User: How can a binder grip a patch of beta strands and loops where small alanines lie among aromatic rings and charges of both signs? The target is a LytTR family transcriptional regulator from Myxococcota, and the binder is a nanobody, numbered sequentially rather than by antibody convention.

Target: MVQGDAQIHPAIDRIAIRDGARTVLVLLSDIDWIEAADYYVQLHVGARSYLHREPLRDLEARLDPQRFVRIHRSAIVALDRVVELRPSAHGDHCVRLRDGTELRLSRARRDRLRGLLATQASGGATS

Starting nanobody: QVQLQESGGGLVQPGGSLRLSCAASGTIIRLNIMGWYRQAPGKERELVASIFRDGQTIYAESVEGRFTISRDNVKNTLYLQMNSLKPEDTAMYYCRDFFYDSWGQGTQVTVSS

The two are predicted to dock like this:
């Protein structure tokens, strides 16, 4: 008889990337941001990047939405890498990451990102 | 506003070569993922090649080794060099900026004997 313990279903902590005959495991904690072209994503990890065949929508569904946030239809960032939001010349905003990367933030996604960042900056309950 | 203008299509015999160009304005192509798609009559639009910000490229299996995507950052222009053309390559070819989700109007490539 199975005990009545609740089973915890955590989000993934790594992405398996096929590299020829081998599989490379990329830790989510190491990923700065992700960009997409059709069925491919590029995982940015410091000065390195890894090309991975998976649609961005499918990958996003496997990520923790408290750690990774979609900022544009073709880009997801790790929330803890974001250091600045600023206006851009065309009425959108830009996201600046710790490594200096600047990315377009779509208007539709701006408020959610701001809310997540405000929660992180105020020292939320997890400290 | 992003605008993409393709050119360089035309009629060519099998085994021939063409170079497609995509002049871009309102975007800096070096900073975005760029790509070429094609659509043959009665078929869905398919990816041909893409070039990522860091210069990495991907190709459809049917064109790998024959086509080369590249860009000229001074002219802000994307290219597709098509060698060893086959009748199966006949299609309307489109330039795409993935970050702004913008498309050009297309340029026709016809490969016939």
């Amino acid at each position: 008889m199975v005990q009545g313990d609740a089973q915890i279903h955590p989000a993934i902590d790594r992405i398996a990337i096929r590299d020829g005959a081998r599989t490379v495991l990329v830790l989510l904690s190491d990923i700065d941001w992700i960009e997409a072209a059709d069925y491919y994503v590029q995982l940015h990890v410091g000065a390195r990047s890894y090309l991975h065949r998976e649609p961005l929508r499918d990958l996003e569904a496997r990520l923790d939405p408290q750690r990774f946030v979609r900022i544009h239809r073709s880009a997801i960032v790790a929330l803890d890498r974001v250091v600045e939001l600023r206006p851009s010349a065309h009425g959108d905003h830009c996201v600046r990451l710790r490594d200096g990367t600047e990315l377009r933030l779509s208007r539709a996604r701006r408020d959610r990102l701001r809310g997540l960042l405000a929660t992180q900056a105020s020292g939320g309950a997890t400290s | 506003q992003v605008q993409l203008q393709e050119s360089g299509g035309g009629l060519v015999q099998p085994g021939g070569s063409l170079r497609l160009s995509c002049a871009a304005s309102g975007t800096i192509i070096r900073l975005n993922i760029m790509g070429w798609y094609r659509q043959a009559p009665g078929k869905e639009r398919e990816l041909v090649a893409s070039i990522f910000r860091d210069g990495q490229t991907i190709y459809a299996e049917s064109v790998e080794g024959r086509f080369t995507i590249s860009r000229d950052n001074v002219k802000n222009t994307l290219y597709l060099q098509m060698n060893s053309l086959k009748p199966e390559d006949t299609a309307m070819y489109y330039c795409r900026d993935f970050f702004y989700d913008s498309w050009g109007q297309g340029t026709q490539v016809t490969v016939s004997s």

Expert: It has to cover the nonpolar surface while giving nearby polar groups suitable partners. The structures and binding effects described here, however plausible, are computed rather than measured.

User: Does F98M in CDR3 give better affinity than the parent sequence, meaning the best design so far?

Expert: No, predicted affinity is about equal. Methionine still rests against target A37, though the backbone hydrogen bond to target S74 disappears. The ring seems dispensable here, but the parent sequence keeps F98.

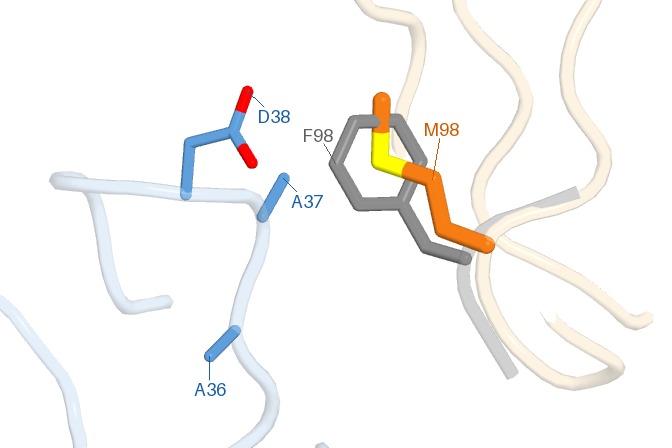
F98M near target A36, A37 and D38, with the old side chain gray, the new one orange and target residues blue. These views use one predicted model apiece and draw its polar contacts as dashes; the discussion ignores those that don't recur across predictions.

User: Identify the impact of F52Y with F99H on binding strength.

Expert: Predicted strength decreases, so both are dropped. In the parent sequence, F52 in CDR2 lies against target A37, Q42 and L51, and F99 against target H72 and R104. Both replacements add polarity, but the variant has no reliable pose, and neither change can be blamed alone.

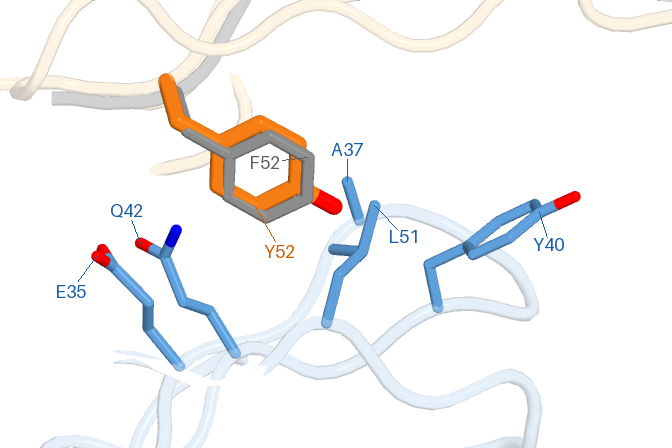
F52Y overlaid on the parent's pose, with target E35, A37, Y40, Q42 and L51.

User: Does the variant with only F52H bind less or more avidly?

Expert: Less avidly, by prediction, so F52 stays. The binding geometry is again uncertain, but a smaller, more polar ring plausibly covers target A37 and L51 less well.

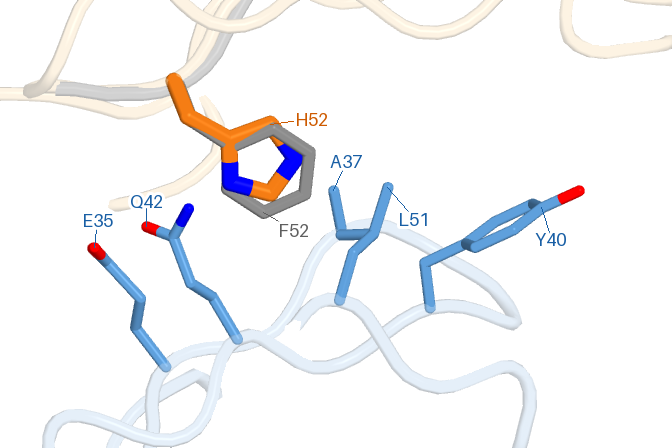
F52H overlaid on the parent's pose, with target E35, A37, Y40, Q42 and L51.

User: After F98W, does the nanobody bind more or less avidly?

Expert: More avidly, the predictions suggest, and W98 is carried forward. Tryptophan keeps contact with target A37 and reaches D38. Its broader ring may more than repay the lost backbone hydrogen bond to target S74.

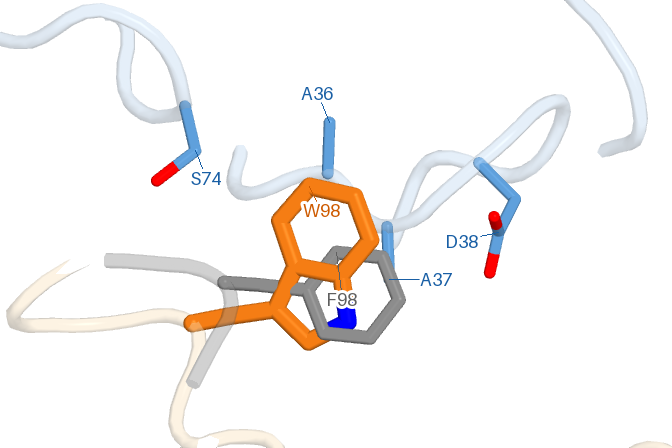
F98W beside target A36, A37, D38 and S74.

User: What happens to binding with I58V in CDR2?

Expert: Predicted binding stays level, and I58 remains. Isoleucine touches target Y40 and L51, while valine, one carbon smaller, reaches only Y40. That lost contact apparently matters little in this setting.

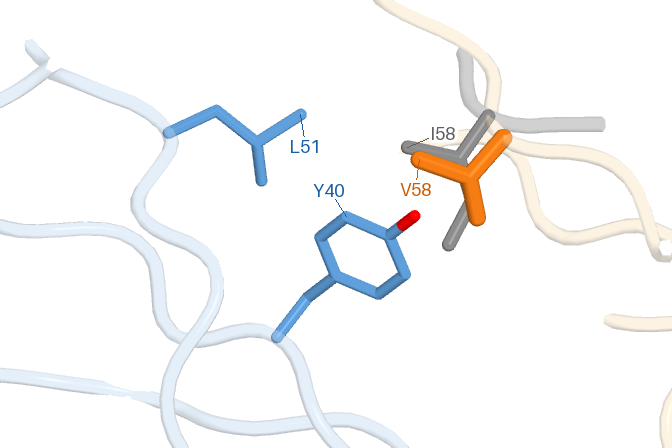
I58V beside target Y40 and L51.

User: Do I33A in CDR1 and Q56L in CDR2 give better affinity?

Expert: Yes, better predicted affinity, and both are kept. Binder I33 lies against target E35, A36 and A37, whereas alanine makes a backbone hydrogen bond to E35. Leucine settles onto target Q42 and L51, which glutamine only grazes.

Binder F52 also spreads onto target E35, A36 and Y40, perhaps because alanine leaves it room. Meanwhile, binder R53 loses its contact with target W33 and salt bridge to E35, and binder D54 its hydrogen bond to target S49. Closer packing may outweigh these losses, though the credit belongs to the pair.

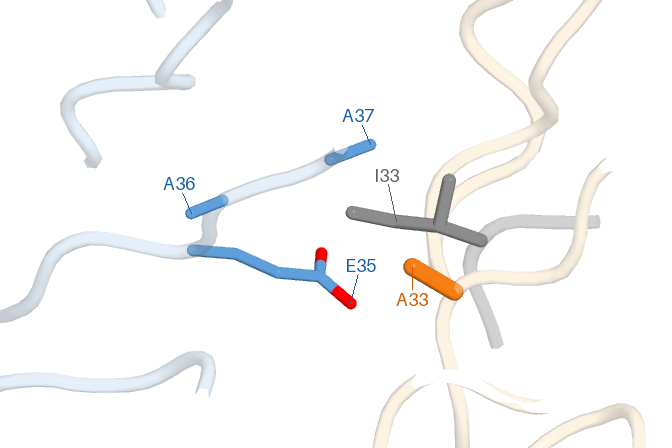
I33A beside target E35, A36 and A37.

User: Identify the impact of D54L in CDR2.

Expert: Computed binding strength decreases, so D54 stays. Leucine exchanges a hydrogen bond to target Q42 for contact with target H44, suggesting that nonpolar bulk is a poor substitute at this polar spot.

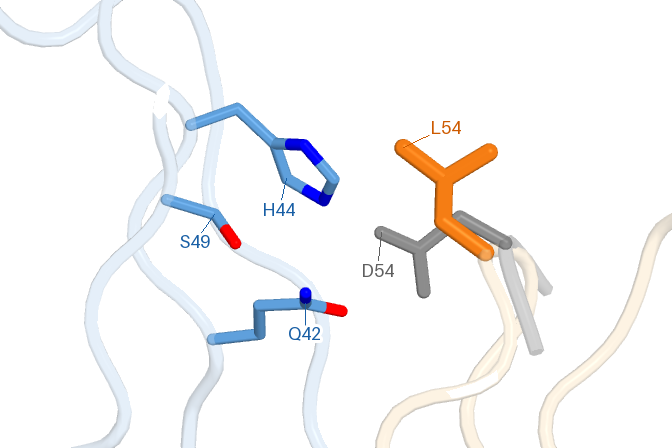
D54L beside target Q42, H44 and S49.

User: Tell me whether the F52S variant binds less or more avidly.

Expert: Far less avidly, as modelled, and it is discarded. Binder F52 now spans target E35, A36, A37, Y40, V41, Q42 and L51. No dependable pose emerges with serine, which is presumably too small and polar to cover that surface.

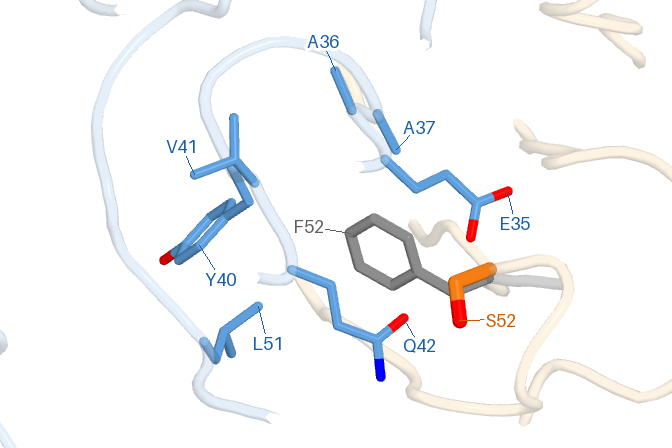
F52S overlaid on the parent's pose, with target residues including A37, Y40, Q42 and L51.

User: After D54N, is binding more or less avid?

Expert: Less avid, it seems from the prediction, so D54 stays again. Asparagine keeps the hydrogen bond to target Q42 and adds one to S49, while binder I58 loses contact with target L51. These contacts do not clearly explain the decline; aspartate's charge may matter, since leucine lacks it too.

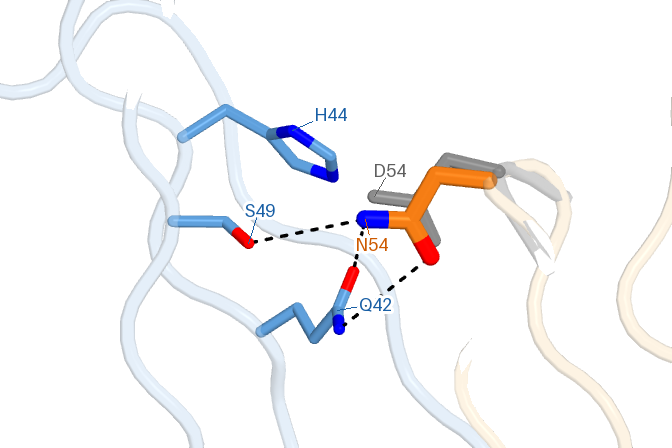
D54N beside target Q42, H44 and S49.

User: What happens when the binder carries R53Y, D54A and Y100E?

Expert: Binding is expected to deteriorate, and none is kept. Binder Y53 retains the backbone hydrogen bond to target E35 and meets W33, but loses arginine's bond to the target E102 backbone. Alanine gives up the bond to target Q42. Binder E100 forms a salt bridge with target R104, which tyrosine only brushes, and binder W98 gains contact with target R73. Losing aspartate may again contribute, but it is not isolated here.

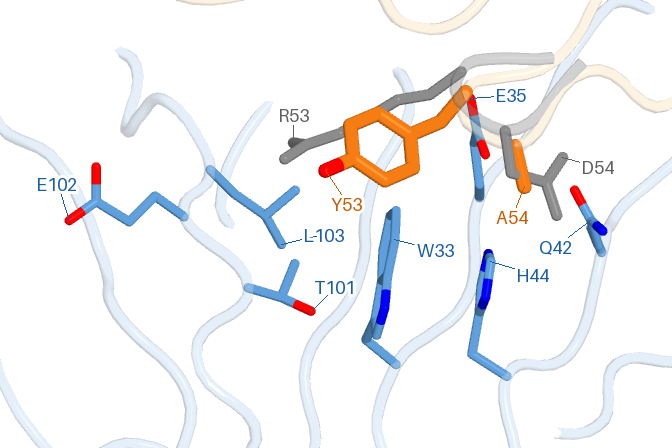
R53Y and D54A with target residues including W33, E35, Q42, H44 and E102.

User: Does I58V give better affinity in the current parent sequence?

Expert: Yes, better computed affinity, and V58 is adopted. Both side chains now touch target Y40 and L51. Binder R96 no longer sits near the like-charged target R73, and binder W98 loses its backbone hydrogen bond to that arginine. Reduced repulsion might help, though the local contacts offer no explanation. A previously neutral change can evidently matter once its neighbors differ.

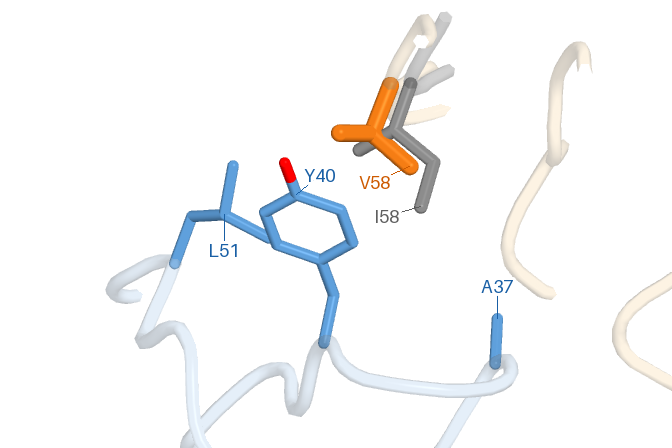
I58V beside target A37, Y40 and L51.

User: Identify the impact of F52W with Y100H.

Expert: Predicted binding strength decreases sharply, so the parent sequence stands. Tryptophan touches the same target residues as phenylalanine, and histidine, like tyrosine, hardly engages target R104. Binder R53 loses its backbone bond to target E35, and binder L56 leaves target Q42. Hydrogen bonds to target S49 and R73 return, but so does binder R96's closeness to R73. The larger ring may displace its neighbors.

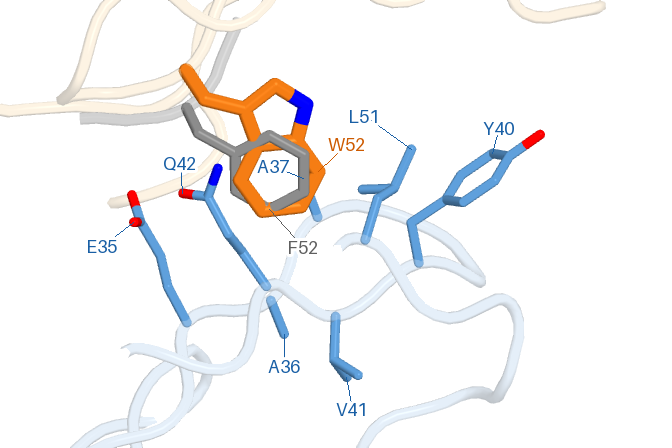
F52W with target residues including E35, A37, Y40, Q42 and L51.

User: Does a variant with F52W, F99Y and D101E bind less or more avidly?

Expert: Far less avidly in the prediction, and it is set aside. Binder Y99 keeps target H72 and R104, adding L103 and a hydrogen bond to the R104 backbone, while binder E101 preserves the salt bridge to target R73. Yet binder R53 and L56 suffer the same losses as before, and framework L47 leaves target D38. Tryptophan is the common suspect, although it is never tried alone.

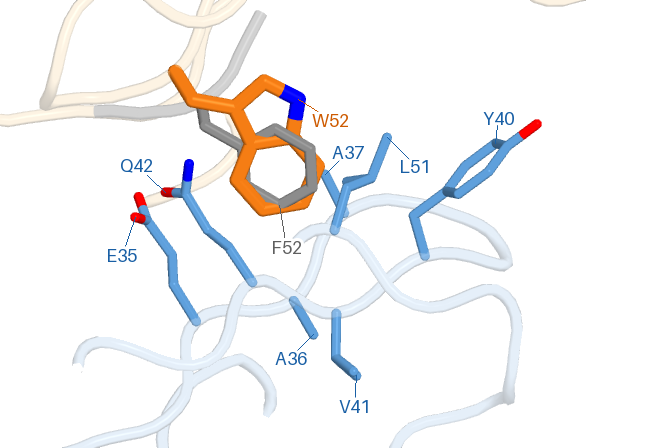
F52W with target residues including A36, A37, V41, Q42 and L51.

User: After the reversal W98F, does it bind more or less avidly?

Expert: More avidly, according to the model, so F98 returns. Either ring touches target A37 and D38, and binder L47 now gains target Y40. With phenylalanine also reaching target D38, tryptophan's extra bulk may have lost its advantage.

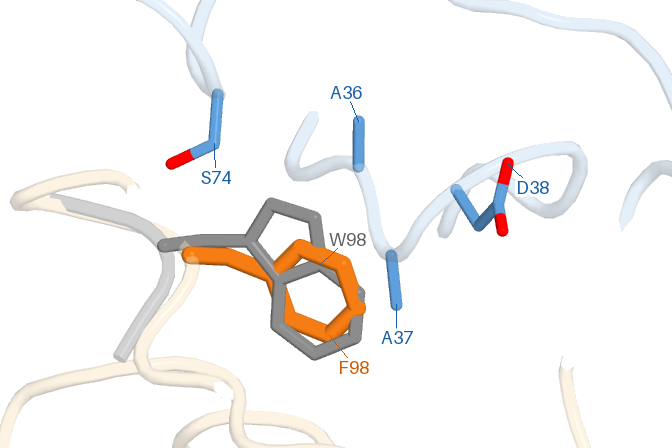
W98F beside target A36, A37, D38 and S74.

User: What happens with I28T, L31D and N32D in CDR1?

Expert: Predicted binding improves, and all three are kept. At binder position 32, a hydrogen bond to target R104 becomes a salt bridge. Position 31 only skims the target before and after, and position 28 makes no lasting contact. Binder F99 gains a backbone hydrogen bond to target R73, as binder A33 loses its own to target E35. Charge pairing is a plausible cause, but no variant separates the three.

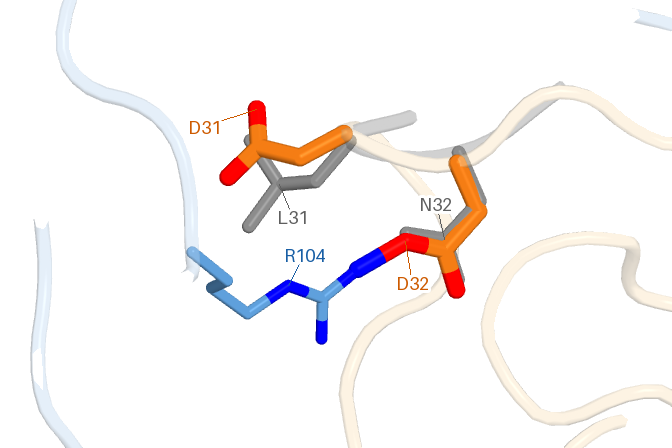
N32D and L31D beside target R104.

User: Do F52Q and F98N give better affinity?

Expert: No, far poorer predicted affinity, and neither is kept. Polar amides replace the rings covering the target's strand surface and its A37 and D38. The variant cannot be placed reliably, so lost nonpolar packing is only an inference.

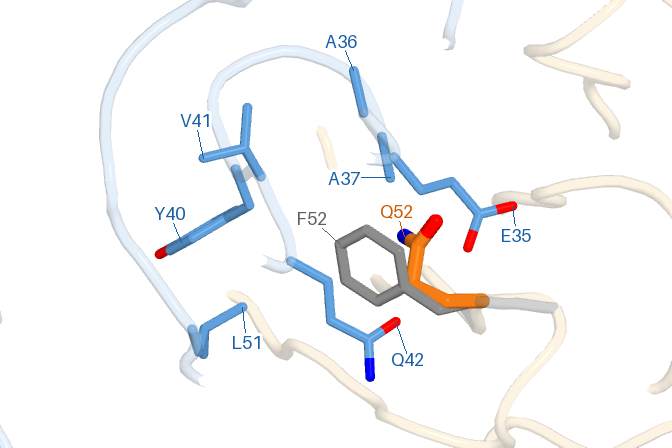
F52Q overlaid on the parent's pose, with target residues including A37, Y40, Q42 and L51.

User: Which design is best overall, and what does this target want?

Expert: The best carries I28T, L31D, N32D, I33A, Q56L and I58V. It is predicted to bind far better than the start, with a confidently modelled interface.

Final nanobody: QVQLQESGGGLVQPGGSLRLSCAASGTTIRDDAMGWYRQAPGKERELVASIFRDGLTVYAESVEGRFTISRDNVKNTLYLQMNSLKPEDTAMYYCRDFFYDSWGQGTQVTVSS

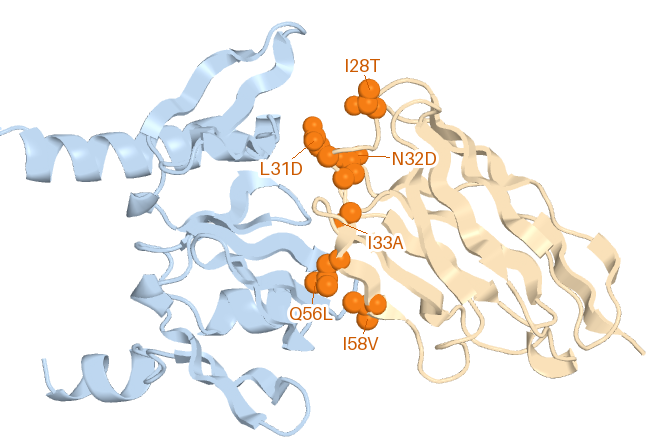
The final complex, with the target pale blue, the binder pale orange and side chains that differ from the start as orange spheres.

The predictions favor phenylalanine at binder position 52, spread over the target's strands, with small A33 and aliphatic L56 and V58 nearby. In CDR3, F98 covers target A37 and D38, and F99 meets target H72 and R104. Framework Y37 and L47 also hold the target's D38 loop.

Around this core, the favored design places aspartates: binder D54 hydrogen bonds to target Q42, while binder D32 and D101 pair with target R104 and R73, respectively.

The predictions argue against smaller, more polar or bulkier residues at binder position 52, and against removing aspartate at 54. Added contacts alone do not assure a gain, and the preferred size at positions 58 and 98 depends on the rest of the binder.